Student: The target is a SLAP domain-containing protein, with this sequence: MLDNAKVYRIKGGRFYRIGKNRFVKVGNVEKFTIQINMHATIAGRKNRKVHVSNSNGKHINKYVIAGHNYRFDRKKVIKGEVYYRIANKDQWIKENKLIFK

The starting antibody Fv is: VH: QVQLVQSGAEVKKPGASVKVSCKASGYTFTDYGMNWVRQAPGQGLEWIGWISASEGDKKYNEKFKGRVTMTRDTSISTAYMELSRLRSDDTAVYYCATVYNDYGIDEYYWGQGTLVTVSS VL: DIQMTQSPSSLSASVGDRVTITCKASQNISSFLAWFQQKPGKAPKALIYSASKLASGVPSRFSGSGSGTDFTLTISSLQPEDFATYYCQQDWDVPFTFGQGTKLEIK

In silico complex, binder last:
């Protein structure tokens, strides 16, 4: 199923965290995929390379640059982490790599 | 060598439908979504919509909502745009286009265009 | 919808001239703007993305500037192959609208 994903055990159920005080059952992950239109800056030292992930949360041999601004058109939970999709690229970035304004 | 190859020109009567294909090569198809854009003779560019290659979700220009359907077949790296209930003002060249990202640099690739002519 | 208004609609210029084309958005689009060149019978070709970043393989005589609502494409020394129609496009919000185009003709 999900390797190395943080799993929370709540009242005998298995959950992924999808926000502050928000959880989803392991079997319901896809139900929290949401269409959005948000803009954010890639976090980190200026010009640092930040790897992107495919739709399954696996790093691919592509990256974005910290300090650059991108538009995001979808978000979902993958293995307990919230990911945002770069618009028009089918490429996903973890929420903790983003600075929203 | 990213390449987008579109299906050939079509002539249609008003009220018919057309389905244009766009076969991608030279990159991992599911890493990038596909845009569709049209251009009527002597006119500017008009964005029709976008489809995710991996997820299959779509975003349509409201002008075409209800008449346009975008699909893709990931097994043959091909995107499709179908426009129904054609009118004479749908005569245009239809383009597919993708934005390929290589190490943080955006590169734009366009298909060769498909002329769709709608006439009685 | 975000309207993109280009100026001028057409212009005539000579080889070697400095040419400036502007694009105005009906609302703030930050730097989410691209410039395209199109020659008759051909698909558009990207010149500038993110308002000011030069696309791969594009000559350095092309440059873009601006943010917010006002954007400029500059050709520092016009070459014979630069006679074409130029379009801006915003990618801030759907629909991703184009400007009406600017036709650049030889004088």
């Amino acid at each position: 199923m999900l390797d190395n994903a943080k799993v929370y055990r709540i009242k005998g159920g298995r959950f992924y965290r999808i926000g502050k005080n928000r959880f989803v059952k392991v079997g319901n992950v896809e139900k929290f995929t949401i269409q959005i239109n948000m803009h954010a800056t890639i976090a980190g030292r200026k010009n640092r390379k930040v790897h992107v992930s495919n739709s399954n949360g696996k790093h691919i041999n592509k990256y974005v640059i910290a300090g650059h601004n991108y538009r995001f058109d979808r978000k979902k939970v993958i293995k307990g982490e919230v990911y945002y999709r770069i618009a028009n690229k089918d490429q996903w970035i973890k929420e903790n790599k983003l600075i929203f304004k | 060598q990213v390449q987008l190859v579109q299906s050939g020109a079509e002539v249609k009567k008003p009220g018919a439908s057309v389905k244009v294909s766009c076969k991608a090569s030279g990159y991992t198809f599911t890493d990038y979504g596909m845009n569709w854009v049209r251009q009527a003779p002597g006119q500017g560019l008009e964005w029709i919509g976008w489809i995710s290659a991996s997820e299959g979700d779509k975003k349509y220009n409201e002008k075409f909502k209800g008449r346009v359907t975008m699909t893709r077949d990931t097994s043959i790296s091909t995107a499709y745009m179908e426009l129904s209930r054609l009118r004479s003002d749908d005569t245009a060249v239809y383009y597919c286009a993708t934005v390929y990202n290589d190490y943080g640099i955006d590169e734009y690739y366009w298909g060769q265009g498909t002329l769709v002519t709608v006439s009685s | 919808d975000i309207q993109m208004t280009q100026s001028p609609s057409s212009l005539s210029a000579s080889v070697g001239d400095r040419v400036t084309i502007t694009c105005k958005a009906s609302q703030n689009i930050s730097s989410f703007l691209a410039w395209f060149q199109q020659k008759p019978g051909k698909a558009p070709k990207a010149l500038i993305y993110s308002a000011s970043k030069l696309a791969s393989g594009v000559p350095s005589r092309f440059s873009g500037s601006g943010s917010g609502t006002d954007f400029t494409l500059t050709i520092s020394s016009l070459q014979p192959e630069d006679f074409a129609t130029y379009y801006c496009q915003q990618d801030w919000d759907v629909p991703f609208t184009f400007g009406q185009g600017t036709k650049l003709e030889i004088k």

Tutor: All structures and binding outcomes here are computed predictions, not measurements.

Student: I number each chain sequentially, marking heavy H: and light L: and leaving target residues unprefixed. H:W50 contacts R85 and N88, H:G104 grazes Y70, and L:F32 rests against H39 and Y70. Should H:W50V/H:G104V/L:F32L go into affinity maturation?

Tutor: No; it is predicted to undermine binding. No reliable pose emerges. Losing two aromatic surfaces may be responsible, but the three changes cannot be separated.

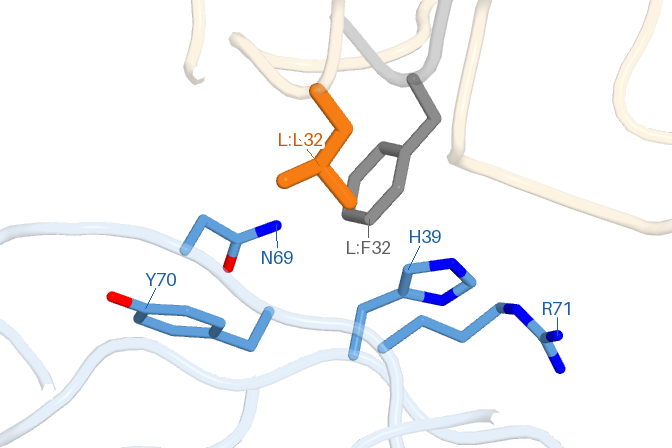
L:F32L near H39, N69, Y70 and R71, with the old side chain gray, the new orange and target residues blue. Here and below, any dashes link polar atoms that lie close in one sampled model; the discussion ignores those that don't recur across predictions.

Student: H:G33 skims N88 and D90, H:W50 hydrogen-bonds to N88, and H:E55 pairs with K76 and touches W92. Would H:G33L/H:W50Q/H:E55Y make the binder better?

Tutor: Probably not; it looks worse, so the start remains the current lead. The variant cannot be placed confidently. Crowding, a lost ring and a lost charge are all possible causes.

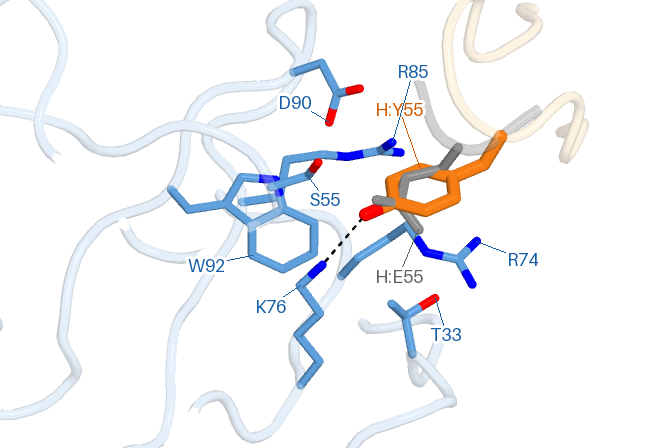
H:E55Y near R74, K76 and W92.

Student: H:N101, in CDR-H3, lies against K89. How does H:N101S compare with the current lead?

Tutor: It probably outperforms it, and is carried forward. Serine touches Y70 and its backbone hydrogen-bonds to Q91, while H:D31 and H:Y32 reach I60. The smaller residue may let the loops settle closer.

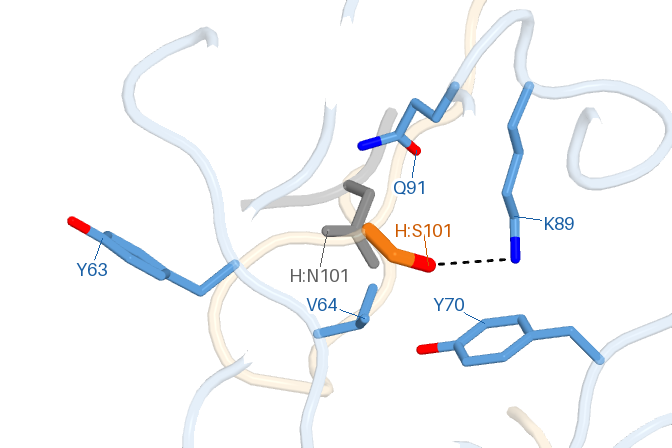
H:N101S near Y70, K89 and Q91.

Student: Should H:S101K, replacing that serine beside Y70 and Q91, go into maturation?

Tutor: No; predicted binding is far worse, with no dependable pose. A long, positive side chain probably fits poorly here, close to the positive K89.

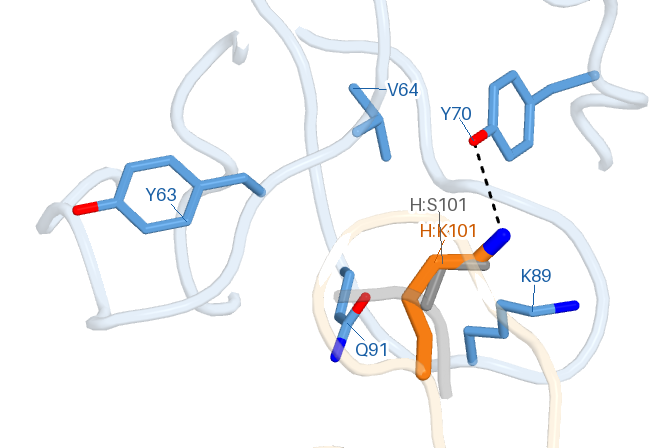
H:S101K near Y70, K89 and Q91.

Student: L:F96, in CDR-L3, leans on R71 and N88. Would L:F96I improve the binder?

Tutor: Probably, yes, and it joins the current lead. Isoleucine only brushes those residues, but R71 switches its salt bridge from L:D93 to L:D91 and bonds to the L:D91 backbone. L:D93 hydrogen-bonds to N37. Removing the ring may give R71 room to pair better.

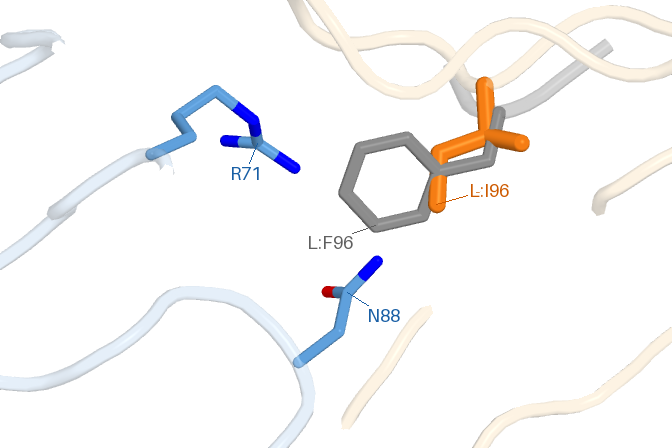
L:F96I near R71 and N88.

Student: H:Y32 touches Q91, H:Y103 contacts K49 and Y63, and L:K53 meets H68. Evaluate H:Y32Q/H:Y103H/L:K53R against the current lead.

Tutor: It probably does better, and all three changes are kept. H:H103 retains the packing and backbone hydrogen bond with Y63, L:R53 adds a hydrogen bond to H68, and H:V99 reaches N88. H:Q32 makes only glancing contacts. No single change can claim the gain.

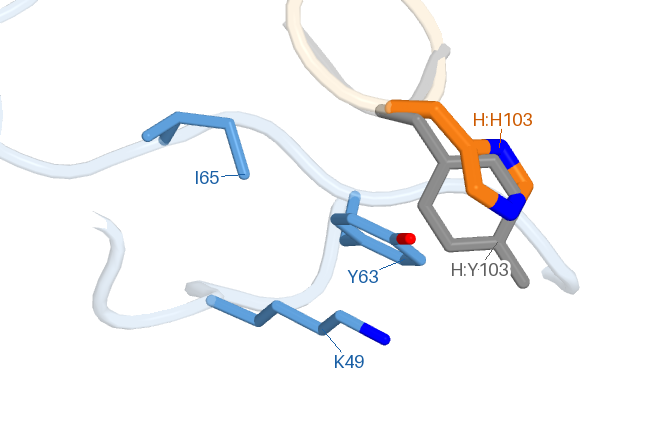
H:Y103H near K49, Y63 and I65.

Student: H:E55 forms salt bridges with R74 and K76, H:Y100 rests on K62, and L:D93 bonds to N37. Does H:E55N/H:Y100F/L:D93S belong in maturation?

Tutor: No; it is expected to weaken binding greatly. H:F100 still meets K62, but H:N55 has no stable partner, L:S93 hardly reaches N37, and H:A53 loses its bond to D90. Removing two acids from a basic surface is the likeliest cause.

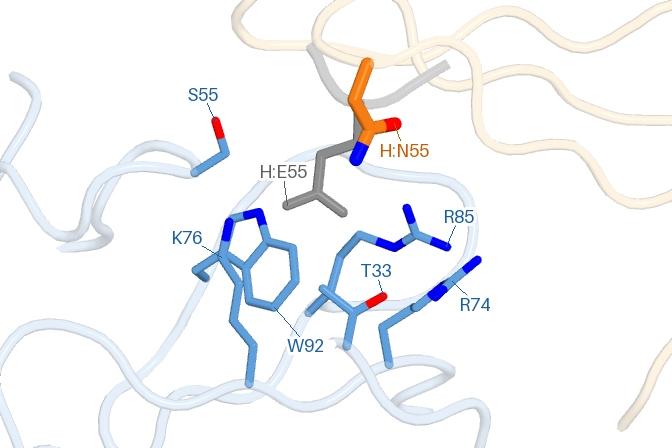
H:E55N near R74, K76 and W92.

Student: H:D102 touches K62 and hydrogen-bonds to the Y63 backbone. Would H:D102L help?

Tutor: Probably not; the prediction is worse. Leucine finds no lasting contact, and neighboring H:S101 loses Y70 and its bond to K89. A hydrocarbon side chain cannot accept that backbone hydrogen bond, which may unsettle the loop.

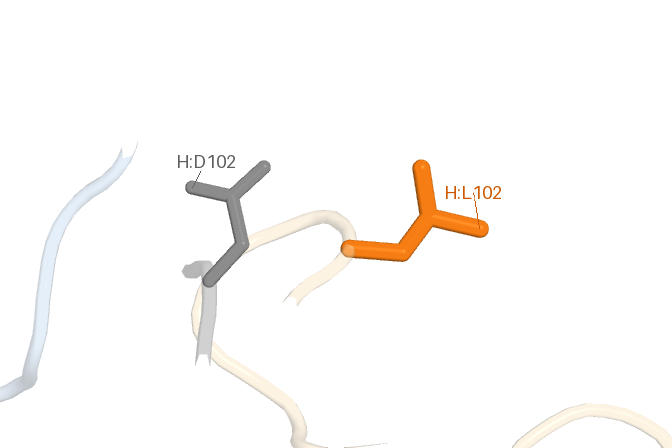
H:D102L, with the old binder laid onto the new pose and no target residue near enough to draw.

Student: L:R53, in CDR-L2, touches and hydrogen-bonds to H68. How does L:R53Q compare?

Tutor: It probably matches the current lead, which keeps arginine. Glutamine makes no persistent contact, suggesting that the H68 interaction contributes little.

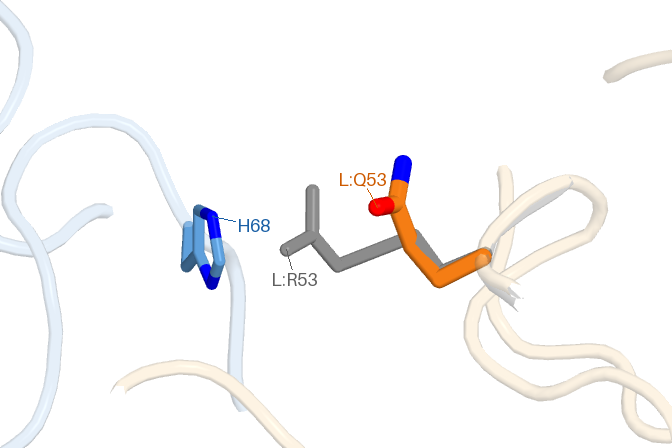
L:R53Q near H68.

Student: H:S101 contacts Y70, K89 and Q91, H:H103 pairs with Y63, and L:D91 forms a salt bridge with R71. Should H:S101N/H:H103Y/L:D91G go forward?

Tutor: No; modelled binding falls sharply. H:N101 makes several bonds, to K62, Y63 and Q91, but H:D102 loses its partners and H:Y103 trades Y63 for K49. L:G91 keeps only the backbone bond to R71. The rearranged loop and missing salt bridge may both matter.

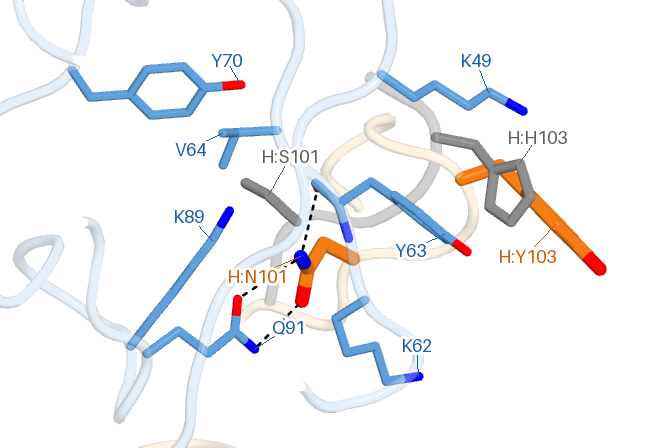
H:S101N/H:H103Y near K49, K62, Y63, K89 and Q91.

Student: H:D57 pairs with R74 and R85, H:H103 with Y63, and L:R53 with H68. Would H:D57E/H:H103F/L:R53K be an improvement?

Tutor: Probably not; it looks worse. H:E57 keeps both salt bridges and adds Q35, H:F103 holds Y63, and L:K53 still touches H68. However, H:A53 and H:S54 lose their backbone bonds to D90. The longer acid may displace CDR-H2, though this variant does not isolate it.

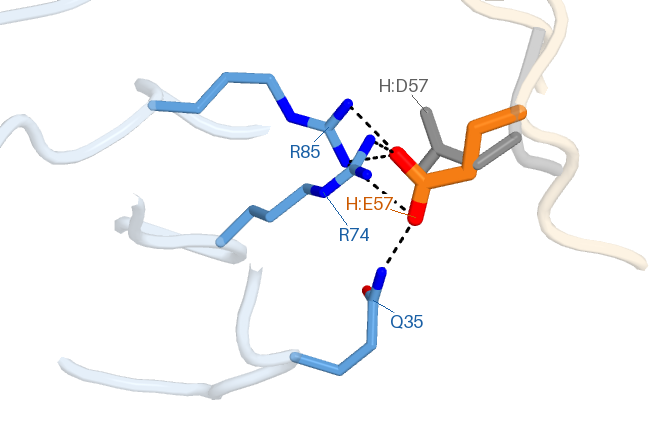
H:D57E near Q35, R74 and R85.

Student: Evaluate H:D102S, at the aspartate that meets K62 and the Y63 backbone.

Tutor: It probably underperforms the current lead. Serine keeps K62 but loses the Y63 bond, and H:S101 leaves Y70, although H:G104 gains a backbone bond to Y63. As with leucine, the loop seems to miss the carboxylate's anchoring.

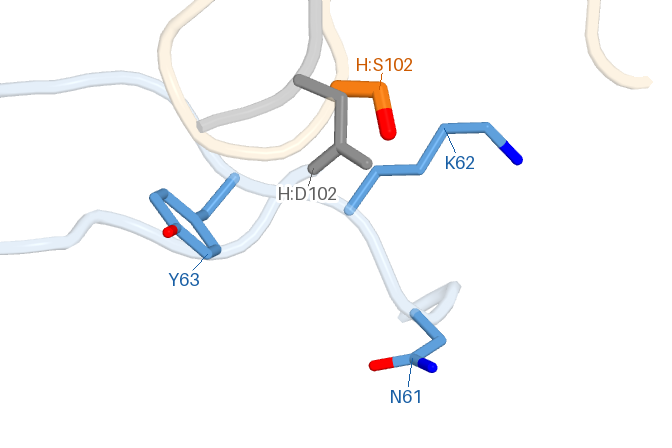
H:D102S near N61, K62 and Y63.

Student: H:Y100 lies against K62. Should H:Y100F alone go into maturation?

Tutor: It is optional; predicted binding is about the same, and tyrosine stays. Phenylalanine preserves the K62 contact, so the hydroxyl appears dispensable. That points to H:E55N, L:D93S or both for the earlier large drop.

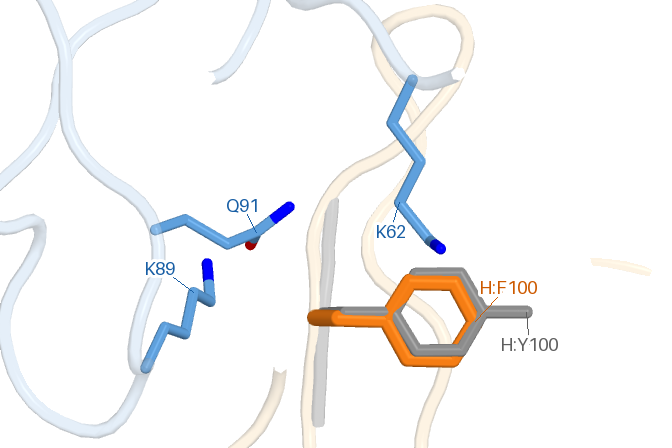
H:Y100F near K62, K89 and Q91.

Student: H:W50 covers R85, N88 and D90 and bonds to the N88 backbone. H:S54 bonds to D90, and L:R53 to H68. Would H:W50F/H:S54T/L:R53F make a better binder?

Tutor: Probably not; it comes out worse. H:F50 retains only packing with N88, H:T54 scarcely reaches D90, and L:F53 rests on H68. Phenylalanine lacks tryptophan's breadth and ring NH, and threonine's methyl may disturb the turn around D90. Either could contribute.

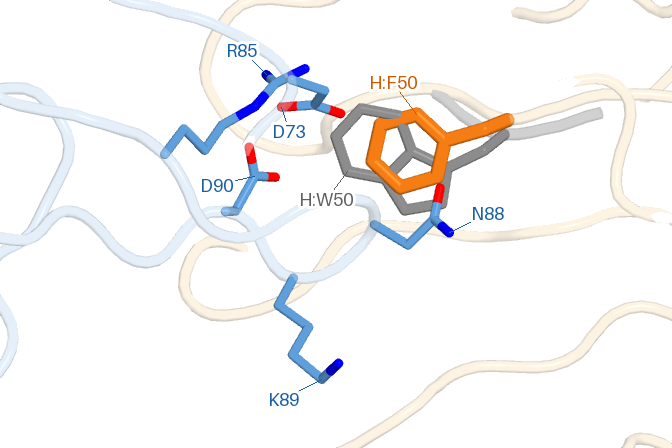
H:W50F near R85, N88 and D90.

Student: H:S52 also hydrogen-bonds to D90. How does H:S52K fare against the current lead?

Tutor: It probably falls short. Lysine gains a salt bridge with D73 and bonds to the A87 and K89 backbones, but sits near the positive R85, while H:W50 loses R85 and N88. Repulsion and the disturbed tryptophan plausibly outweigh the new bonds.

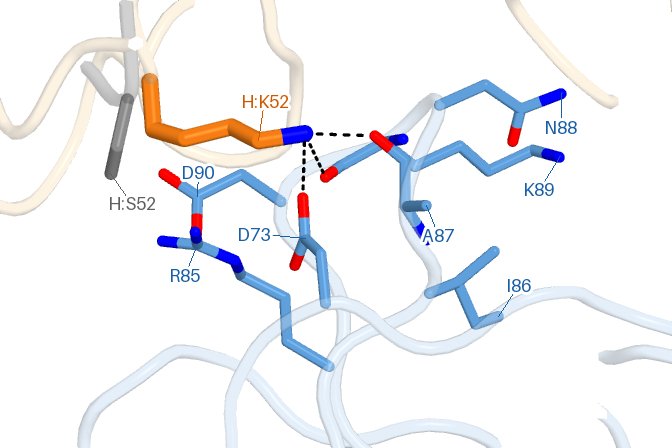
H:S52K near D73, R85, A87, K89 and D90.

Student: H:S52 bonds to D90, H:D57 pairs with R74 and R85, and H:V99 touches N88 and K89. Should H:S52N/H:D57N/H:V99L enter maturation?

Tutor: No; computed binding is much weaker. H:N52 loses the D90 bond, H:N57 hydrogen-bonds to R85 but forms neither salt bridge, and H:L99 keeps only K89. H:W50 again loses contacts. Lost charge and added bulk probably share the blame.

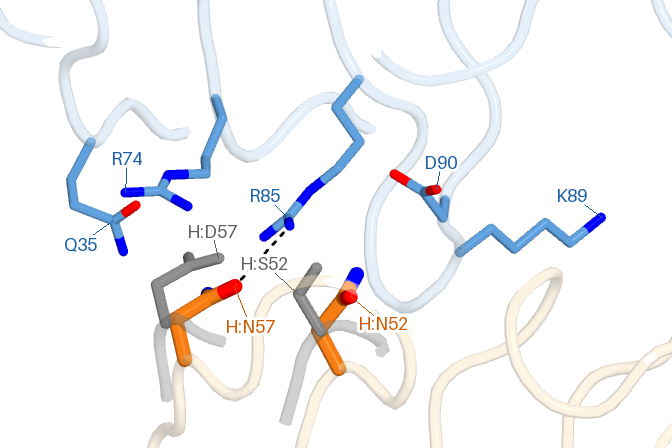
H:S52N/H:D57N near R74, R85, K89 and D90.

Student: Which design is best overall?

Tutor: The one carrying H:Y32Q/H:N101S/H:Y103H/L:K53R/L:F96I, predicted to be far better than the start, with a confidently modelled interface: VH: QVQLVQSGAEVKKPGASVKVSCKASGYTFTDQGMNWVRQAPGQGLEWIGWISASEGDKKYNEKFKGRVTMTRDTSISTAYMELSRLRSDDTAVYYCATVYSDHGIDEYYWGQGTLVTVSS VL: DIQMTQSPSSLSASVGDRVTITCKASQNISSFLAWFQQKPGKAPKALIYSASRLASGVPSRFSGSGSGTDFTLTISSLQPEDFATYYCQQDWDVPITFGQGTKLEIK

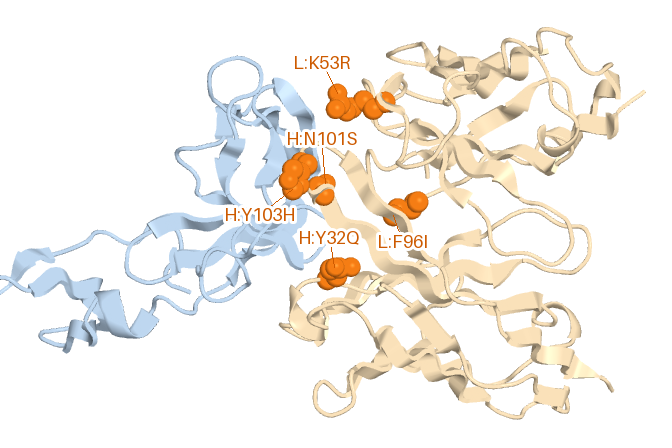
The whole final complex, target pale blue and binder pale orange, with side chains that differ from the start as orange spheres.

Student: What does this target want from a binder?

Tutor: In CDR-H2, the predictions favor tryptophan at H:50 across R85 and N88, small serines at H:52 and H:54 around D90, and the acids H:E55 and H:D57 facing R74, K76 and R85. Much of that evidence comes from combined changes.

In CDR-H3, they favor a small residue at H:101, aspartate at H:102, and backbone pairing between H:H103 and Y63. On the light chain, L:F32 and L:W92 cover H39, while isoleucine at L:96 appears to help L:D91 pair with R71. There seems to be latitude at L:53, and either tyrosine or phenylalanine serves at H:100.

They argue against lysine at H:52 or H:101, stripping the interface acids, and gaining contacts at the expense of those around D90 and Y63.